# Tuning a minibinder against a TetR family regulator

The target is a TetR family transcriptional regulator from Pseudomonadota.

Target sequence: MVKNRTRKEETRRNMLDAASRGFRENGFAGVGVDGIAKAANATSGAFYAHFGSKDGAFRAALDLGLDEVIDGVPRFQRDYGDGWTDAFIEYYLGRAHRDDLACGCAMTSLSPEMTRADAQTRALYDRKMQTIATLIAKGLPQFGTQQQRAKAWAFLGILIGGLTMARALSDDSAIDDVSVAIKAAAAGLLKA

Starting binder: RRSSLQKVAASFVRDFKAKGASKEEVKELEKALAKAIEEFYKNGGRNRFAIQPAMFRIYHAFR

Structure prediction before any mutation:
């Protein structure tokens, strides 16, 4: 009983981790159920038992990825205090994050998939992104409450767009130009 | 895998060197990042987004 529950939960986690990497690396359309199951040393039957469908696995990967941001934003705010936005900008647009597509932030990697996602997945995205925006807004005491929310959305857009472009470009000089410009824009946005 | 996180660590070390870090300071950063990676794999290698911010926090404390 306990042994089977432990193995079942480990298999689910392995498949979820594989799905999370696969969807980030290849997009929704570029990932097959058989490939996810194989990467986790599981069968396609086990995959369907845990997730119901490829869409179900995508929702689980999205949920996990956006929860990581929901946990991460307050952690940056606690760890860096008044400097948290500068630290977050440096992390988000840094070389280490740019170069790690498979394990990078779900916001940048998965947001583009939403226009083709089912209604349930889009509803999850809406709820989680609004939660993230609220958490960011709470860390912007230099602005009034109405401005905080607008600034939070703009901040997210600048970071997501900047990372997307920096990953898409192949010319090192252009990548550096984009990174410098977008970091400056994000920091400038948040000056009172 | 482990090589992916080692590349992440190398990216932080490269940036630290570019800011003028001493050889001794670089060595200490490398040890701290390696320890963080080792602890991550002892915990089953889950939640890689959380490990990268943790490695960034280590790097930020050094610079």
């Amino acid at each position: 009983m306990v042994k089977n529950r432990t193995r079942k939960e480990e298999t689910r986690r392995n498949m979820l981790d594989a799905a999370s990497r696969g969807f980030r690396e290849n997009g929704f359309a570029g990932v097959g159920v058989d490939g996810i199951a194989k990467a986790a040393n599981a069968t396609s039957g086990a995959f369907y038992a845990h997730f119901g469908s490829k869409d179900g696995a995508f929702r689980a990967a999205l949920d996990l990825g956006l929860d990581e941001v929901i946990d991460g934003v307050p952690r940056f705010q606690r760890d860096y205090g008044d400097g948290w936005t500068d630290a977050f900008i440096e992390y988000y647009l840094g070389r280490a994050h740019r170069d790690d597509l498979a394990c990078g932030c779900a916001m940048t990697s998965l947001s583009p998939e939403m226009t083709r996602a089912d209604a349930q997945t889009r509803a999850l995205y809406d709820r989680k992104m609004q939660t993230i925006a609220t958490l960011i807004a709470k860390g912007l005491p230099q602005f009034g409450t109405q401005q905080q929310r607008a600034k939070a959305w703009a901040f997210l857009g600048i970071l997501i767009g900047g990372l997307t472009m920096a990953r898409a470009l192949s010319d090192d000089s252009a990548i550096d130009d984009v990174s410098v410009a977008i970091k400056a824009a994000a920091a400038g946005l948040l000056k009172a | 895998r482990r090589s992916s996180l080692q590349k992440v660590a190398a990216s932080f070390v490269r940036d630290f060197k570019a800011k003028g870090a001493s050889k001794e300071e670089v060595k200490e950063l490398e040890k701290a990042l390696a320890k963080a990676i080792e602890e991550f794999y002892k915990n089953g290698g889950r939640n890689r987004f959380a490990i990268q911010p943790a490695m960034f926090r280590i790097y930020h404390a050094f610079r």

All structures and binding outcomes here are computed predictions, not measurements.

## Around target Asp100 and Glu68

Step 1. Each step mutates the template, the best binder so far, and is compared with it. Binder Val8, on helix 1, only grazes target Ala96 and Asp100. Would Val8 to Arg be expected to raise or lower binding?

Prediction: Lower it, sharply. No reliable bound structure emerges, so the contacts cannot tell us why, and Val8 stays.

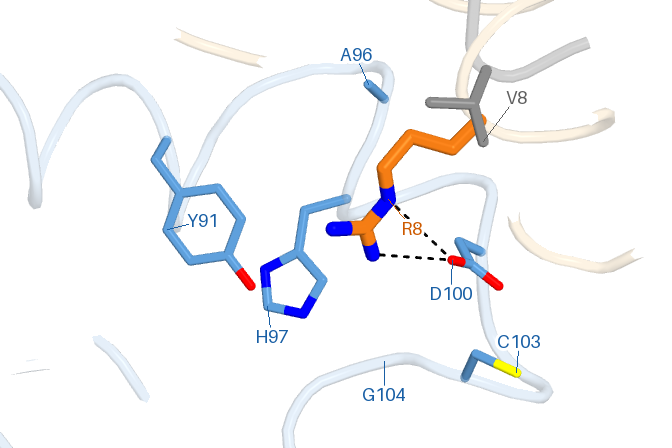
Val8 to Arg near target Tyr91, Ala96, Asp100 and Cys103, with the old side chain gray, the new one orange and target residues blue. In every panel, a dashed line is a polar contact in that particular model; only those that persist from model to model count as bonds in the text.

Step 2. Ser4 brushes target Asp100, Phe12 rests on Ala96, and Phe49, on helix 3, lies against Glu68, Tyr91 and Cys105. Good or bad for binding: Ser4 to Ile, Phe12 to Leu and Phe49 to Leu?

Prediction: Very bad, with no dependable placement on the target. Losing two aromatic rings may cost too much packing, but the mutations cannot be judged separately.

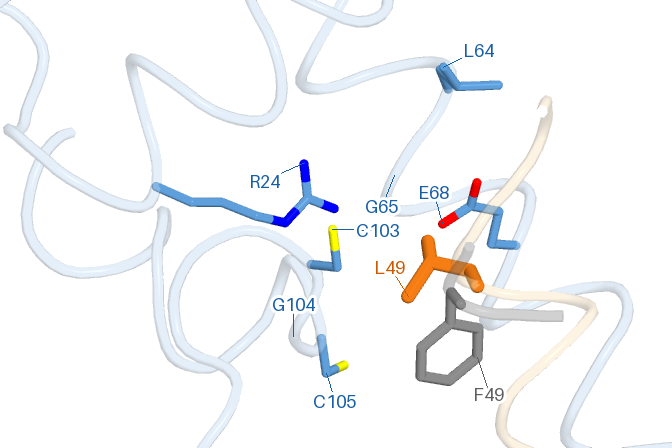
Phe49 to Leu, laid onto the template's pose, near target Glu68, Cys103 and Cys105.

Step 3. Near Phe49, binder Gln52 packs against target Tyr91 and Asp100 and hydrogen-bonds to the latter. Arg57 forms a salt bridge with target Asp79. What verdict would you give Phe49 to Met, Gln52 to Arg and Arg57 to Tyr?

Prediction: Strongly unfavorable; the complex is again too uncertain to read. Three contact points change at once, so none can be singled out. The starting binder remains the template.

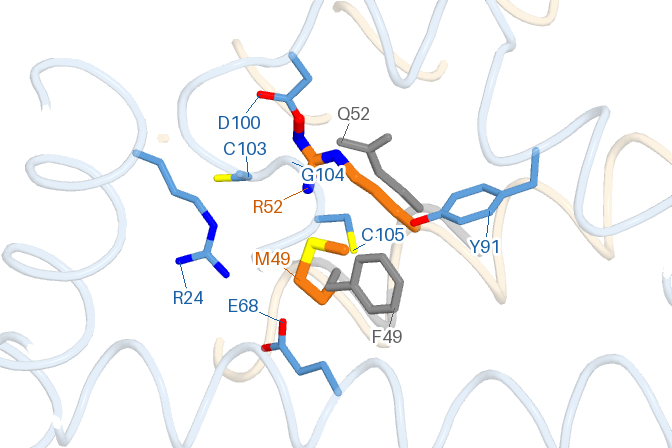
Gln52 to Arg and Phe49 to Met near target Glu68, Tyr91 and Asp100.

## Helix 3, the aromatic patch and their neighbors

Step 4. Pro53 sits within helix 3, against target Phe76 and Tyr91. True or false: with Pro53 to Ile, the binder no longer binds as well as the template.

Prediction: False; it binds better. Ile53 keeps both aromatic partners and also reaches target Gly72 and Arg75. Binder Gln52 gains hydrogen bonds to target Tyr91 and the Cys103 backbone while losing its packing on Asp100, and binder Arg46 loses a hydrogen bond to target Asn14.

A larger nonpolar side chain probably covers this patch more fully. Replacing proline also restores a backbone NH, which may steady the helix. Ile53 joins the template.

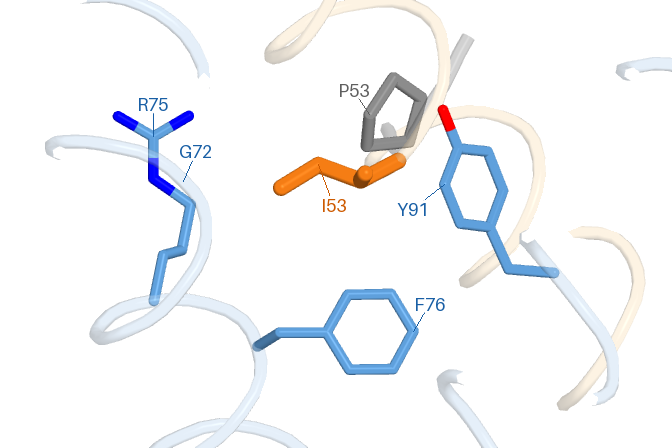
Pro53 to Ile beside target Gly72, Arg75, Phe76 and Tyr91.

Step 5. Binder Arg14 and Asp15 both lie against target Arg95. Asp15 forms a salt bridge with it, while Arg14 shares its charge and pairs with target Asp99. Arg57 still pairs with target Asp79. Would Arg14 to Ala, Asp15 to Ser and Arg57 to His raise or lower binding?

Prediction: Lower it, most likely. Ala14 and Ser15 hardly reach Arg95. His57 packs on target Phe76 and Tyr80 and hydrogen-bonds to Asp79 and Tyr80, but binder Gln52 loses its bond to Tyr91, and Phe49 and Ile53 leave Gly72. The new contacts may not repay these losses and the missing salt bridges. The template is unchanged.

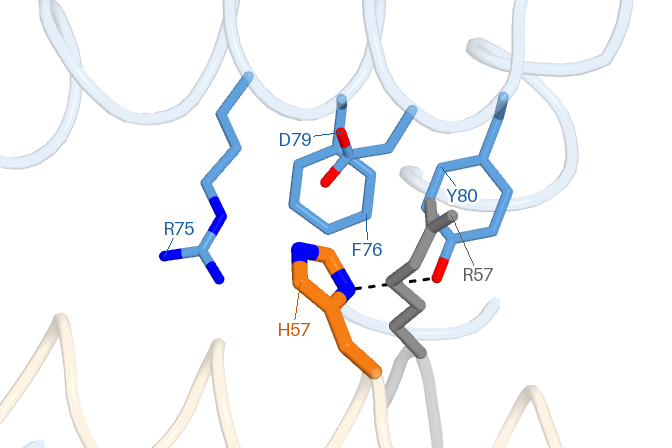
Arg57 to His near target Phe76, Asp79 and Tyr80.

Step 6. Ile53 covers target Gly72, Arg75, Phe76 and Tyr91. Good or bad for binding: Ile53 to Met?

Prediction: Neither. Met53 keeps these partners except Tyr91. The patch seems to accept either a branched or a flexible hydrophobic side chain, and Ile53 stays.

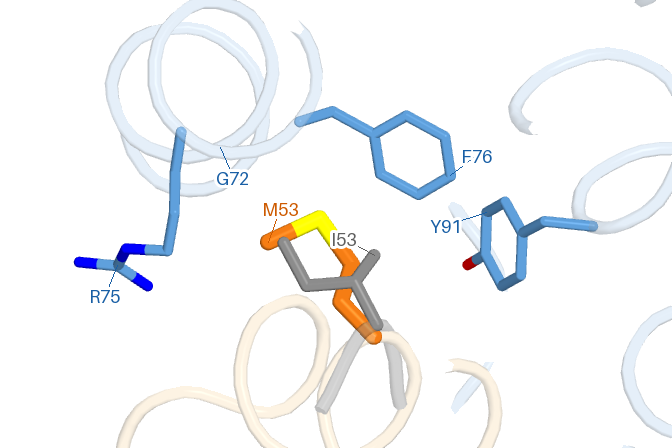
Ile53 to Met beside target Gly72, Arg75, Phe76 and Tyr91.

Step 7. Ser4 skims target Asp100 and Cys103, and Asp15 pairs with Arg95. Gln52 hydrogen-bonds to target Tyr91, Asp100 and the Cys103 backbone. What is your verdict on Ser4 to Gly, Asp15 to Arg and Gln52 to His?

Prediction: Strongly unfavorable, with no trustworthy complex. Arg15 could repel target Arg95, histidine may not reproduce glutamine's bonds, and glycine can loosen a helix. Any of these might contribute, and none is kept.

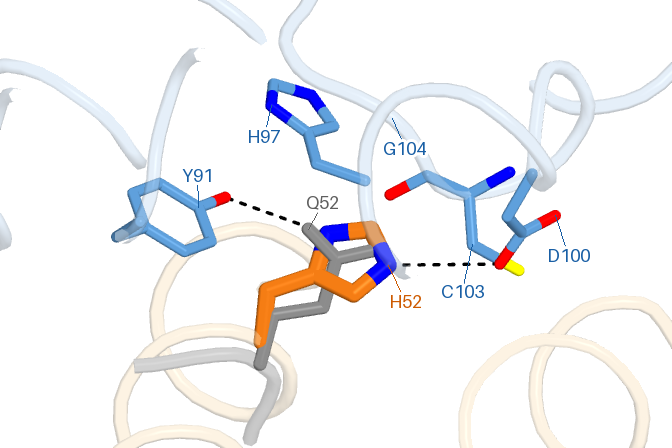
Gln52 to His near target Tyr91, Asp100 and Cys103.

Step 8. Phe56 nestles among target Phe76, Tyr80, Ala87, Glu90 and Tyr91. True or false: Phe56 to Tyr weakens binding.

Prediction: True, and severely; the binder has no convincing bound position. The only addition is a hydroxyl, which suggests that this largely nonpolar pocket lacks room or a hydrogen-bond partner for it. Phe56 stays.

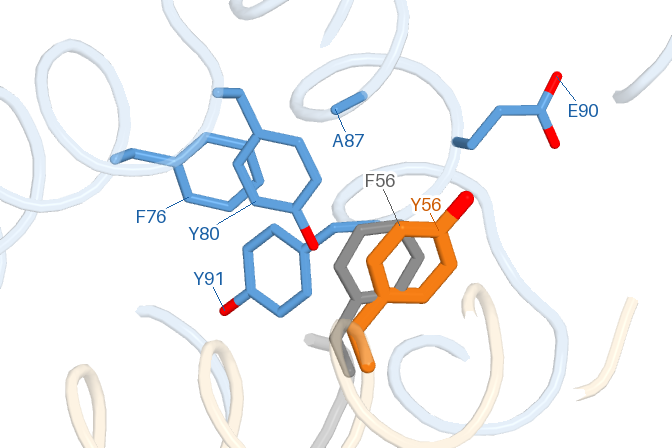
Phe56 to Tyr among target Phe76, Tyr80, Ala87, Glu90 and Tyr91.

## From target Arg95 to Cys103, and across to Glu68

Step 9. Phe12, on helix 1, has target Ala96 as its only partner. Would Phe12 to Glu raise or lower binding?

Prediction: Lower it greatly, leaving no reliable complex. Alanine's methyl group offers nothing to a carboxylate, and the ring may also support the binder's own fold. Phe12 stays.

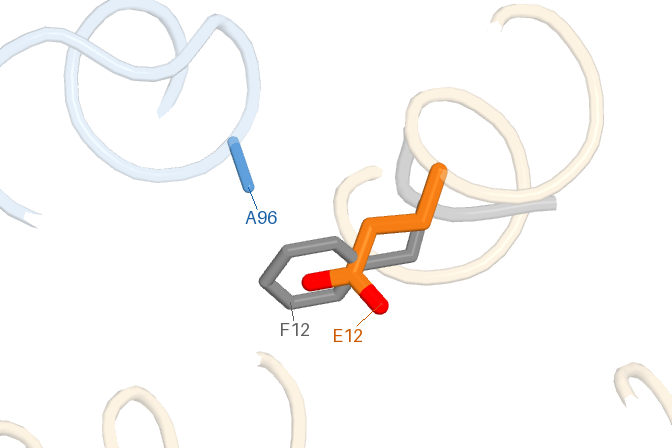
Phe12 to Glu beside target Ala96.

Step 10. Asp15 pairs with target Arg95, and Ile53 covers the patch around Phe76. Binder Arg48 forms a salt bridge and a hydrogen bond with target Asp17, bonds through its backbone to Glu68, and packs on Cys103, near the like-charged Arg24. Good or bad: Asp15 to Gln, Arg48 to Thr and Ile53 to Asp?

Prediction: Very bad; the binder cannot be placed with confidence. A charge on the patch that accepts Ile and Met is a plausible cause, but two salt bridges are removed as well. The template stands.

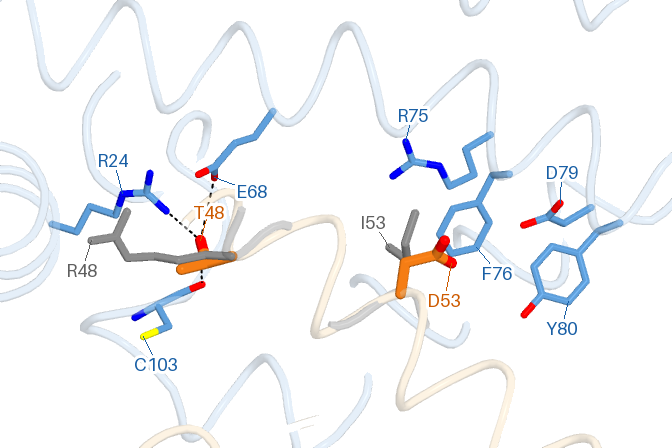
Arg48 to Thr and Ile53 to Asp near target Arg24, Glu68, Phe76 and Cys103.

Step 11. In the template, which now carries Ile53, Val8 packs against target Asp100. What verdict would you give Val8 to Arg here?

Prediction: Favorable; binding goes up. Arg8 packs on target Ala96 and Asp100, forms a salt bridge with Asp100, and hydrogen-bonds to Tyr91 and the Cys103 backbone. Binder Ser4 settles onto Cys103. In exchange, binder Gln52 loses its bond to Asp100, and Asn47 and Phe49 lose contact with Glu68 and Cys105, respectively.

A long, positive side chain appears to suit this acidic site with its exposed backbone. Yet the same mutation fared very poorly in step 1, when position 53 was proline. Perhaps Ile53 seats the binder well enough for arginine to find its partners. Arg8 joins the template.

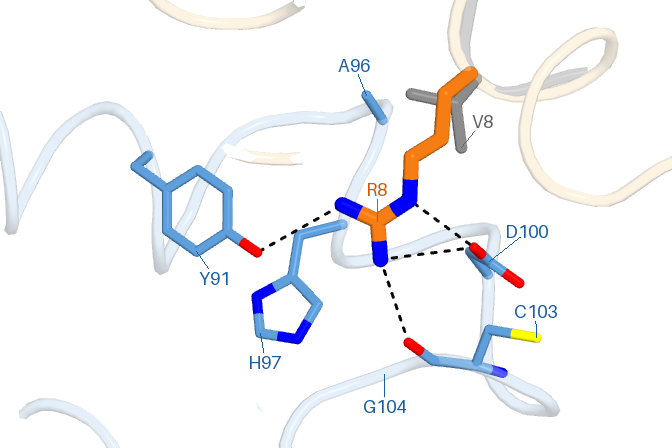
Val8 to Arg near target Tyr91, Ala96, Asp100 and Cys103.

Step 12. Asp15 packs on target Arg95 and forms a salt bridge with it. True or false: Asp15 to Glu weakens binding.

Prediction: False; it binds about as well. Glu15 only grazes Arg95, and binder Arg14 also moves away from it, while binder Arg48 nears target Arg24. Relief of the repulsion at Arg95 may offset the lost salt bridge, or that bridge may be worth little. Asp15 stays.

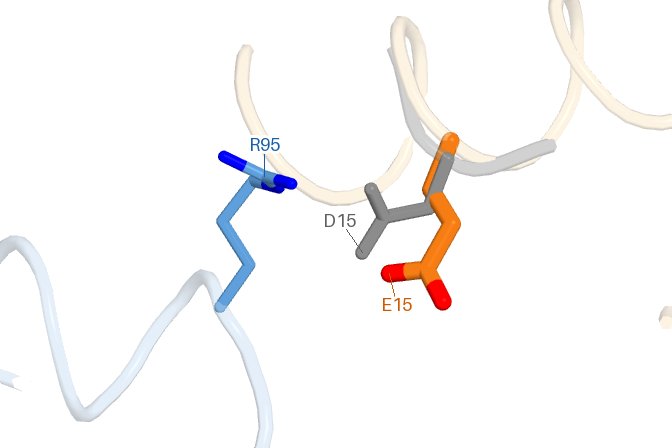
Asp15 to Glu beside target Arg95.

Step 13. Arg14 lies against the like-charged target Arg95, with which Asp15 pairs. Phe49 now packs on target Glu68, Val69, Gly72 and Tyr91. Would Arg14 to Ile, Asp15 to Glu and Phe49 to Gln raise or lower binding?

Prediction: Raise it, most likely. Ile14 packs on Arg95 without a competing charge, and Glu15 hydrogen-bonds to its backbone. Gln49 packs on Glu68 and bonds to that residue's backbone. Binder Ser11 gains a hydrogen bond to target Asp99, and Ile53 packs on Tyr91, though Arg8 loses its bond to Tyr91.

Less repulsion and new polar contacts could explain the gain. Glu15 alone was neutral, but the contributions cannot be separated further. All three mutations enter the template.

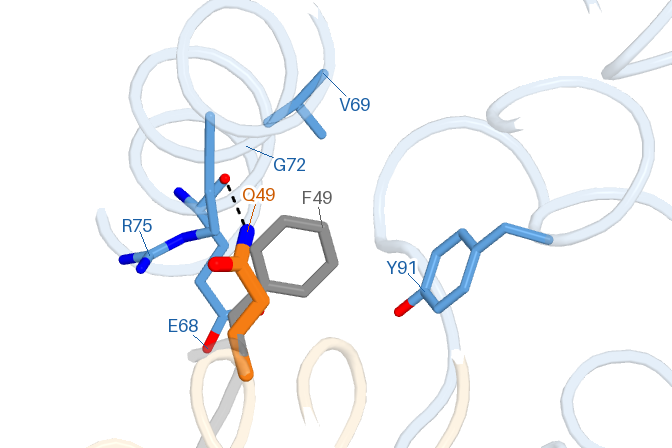
Phe49 to Gln near target Glu68, Val69, Gly72 and Tyr91.

## Along helices 3 and 1

Step 14. Ile14 rests on target Arg95, Ile51 has no lasting target contact, and Arg57 now only brushes Asp79 and Tyr80. Good or bad: Ile14 to Glu, Ile51 to Ala and Arg57 to Lys?

Prediction: Neither. Lys57 forms a salt bridge with Asp79 and packs on Tyr80, Glu14 scarcely meets Arg95, and Ala51 stays clear of the target. Binder Arg8 gains contact with target His97, while Ser11 loses its bond to Asp99. Gains and losses may cancel, and the template is retained.

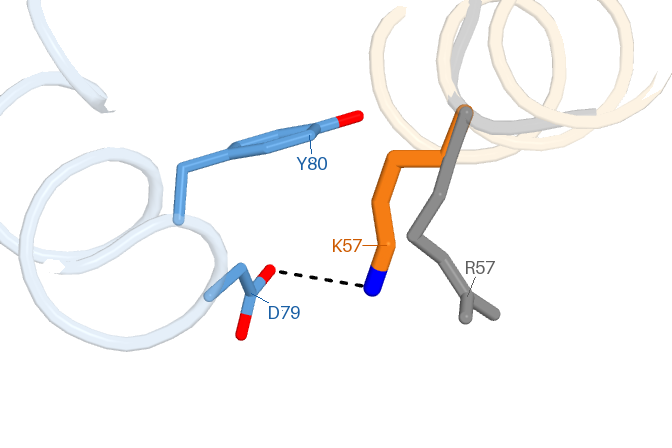
Arg57 to Lys beside target Asp79 and Tyr80.

Step 15. Gln49 packs on target Glu68 and hydrogen-bonds to its backbone. What is your verdict on Gln49 to Trp?

Prediction: Unfavorable; binding goes down. Trp49 spreads over target Glu68, Asp71 and Arg75 but makes no backbone bond, and binder Ile53 loses contact with Tyr91. The bulky ring probably disturbs the seating of helix 3, so touching more of the target does not help. Gln49 stays.

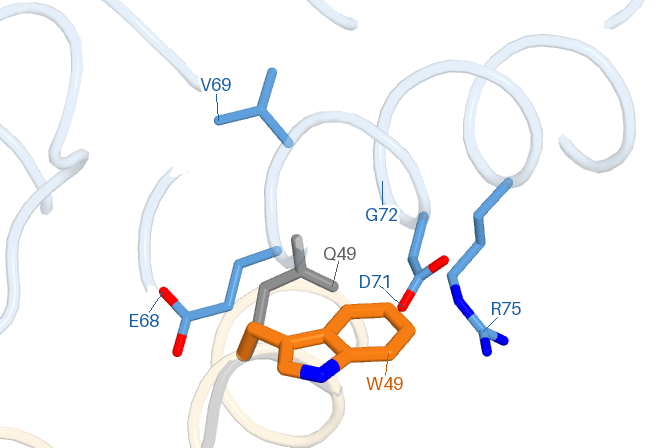
Gln49 to Trp near target Glu68, Asp71 and Arg75.

Step 16. Ala50 makes only glancing contact with target Arg75. True or false: Ala50 to Gly weakens binding.

Prediction: False; it binds about as well. Gly50 is just as marginal a neighbor of Arg75, so the methyl group seems to add little. Ala50 stays.

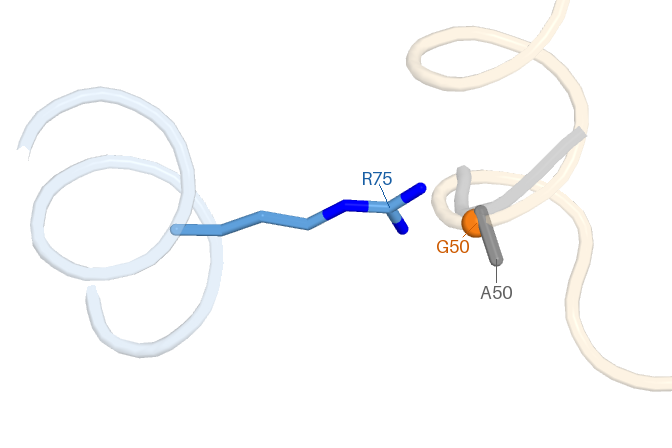
Ala50 to Gly beside target Arg75.

Step 17. Arg8 packs on target Ala96, pairs with Asp100 and bonds to the Cys103 backbone. Ser11 lies against target Arg95 and Ala96 and bonds to Asp99, while Phe12 rests on Ala96. Would Arg8 to Tyr, Ser11 to Glu and Phe12 to Ile raise or lower binding?

Prediction: Lower it, by a wide margin. Tyr8 still packs on Ala96 and Asp100 but lacks arginine's polar links. Glu11 pairs with Arg95 at the price of sitting close to the negative Asp99, and Ile12 hardly reaches Ala96. Binder Ser4, Lys7 and Gln49 all lose hydrogen bonds, although Arg46 gains links to target Asn14 and Asp17. Helix 1 has probably lost much of its grip, through no identifiable single mutation. The template is unchanged.

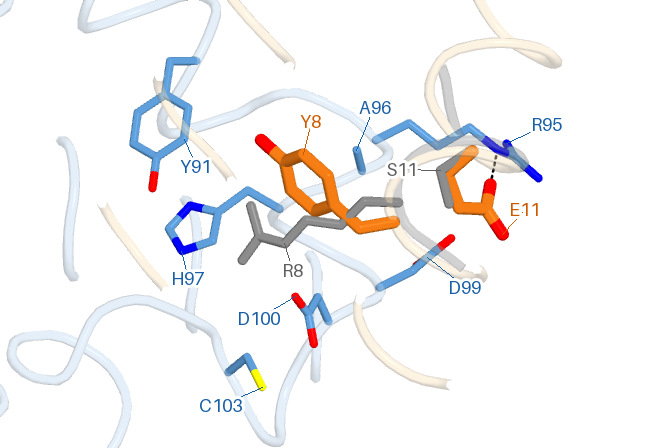
Arg8 to Tyr and Ser11 to Glu near target Arg95, Ala96, Asp99 and Asp100.

## The interface as a whole

The best design comes from step 13 and carries Val8 to Arg, Arg14 to Ile, Asp15 to Glu, Phe49 to Gln and Pro53 to Ile. It is predicted to bind far better than the starting binder, with a confidently modelled interface.

Final binder: RRSSLQKRAASFVIEFKAKGASKEEVKELEKALAKAIEEFYKNGGRNRQAIQIAMFRIYHAFR

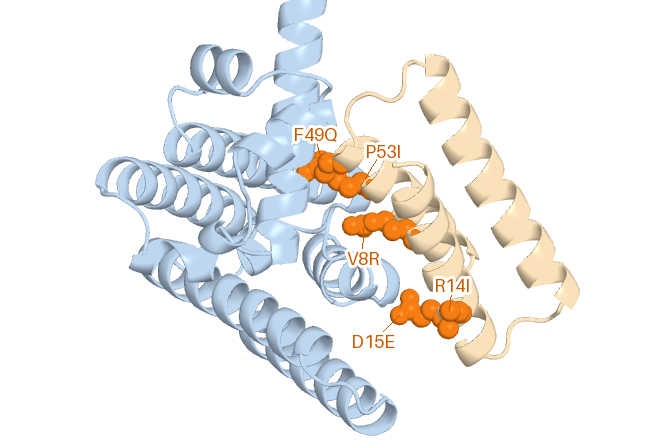
The final complex, with the target pale blue, the binder pale orange and side chains that differ from the start as orange spheres.

On helix 3, the predictions favor hydrophobic side chains against the target's aromatic patch: Phe at 56, among Phe76, Ala87, Glu90 and Tyr91, and Ile or Met at 53. The best design flanks these with Gln49 and Gln52, which bond to the target backbone at Glu68 and Cys103, although neither glutamine's benefit is fully isolated.

On helix 1, they favor Arg at 8 for target Asp100 and Cys103, provided Ile53 is in place, and Phe at 12 over Ala96. The best design also has small polar serines at 4 and 11 bonding to target Asp100 and Asp99, and an uncharged Ile14 against Arg95. There appears to be more latitude at position 15, where Asp and Glu perform alike, and at 50.

The predictions argue against proline at 53, a hydroxyl on the ring at 56, a negative charge at 12 and tryptophan at 49. More tentatively, since these appear only in combinations, they discourage acidic residues at 11 and 53 and a positive charge at 15, facing target Arg95.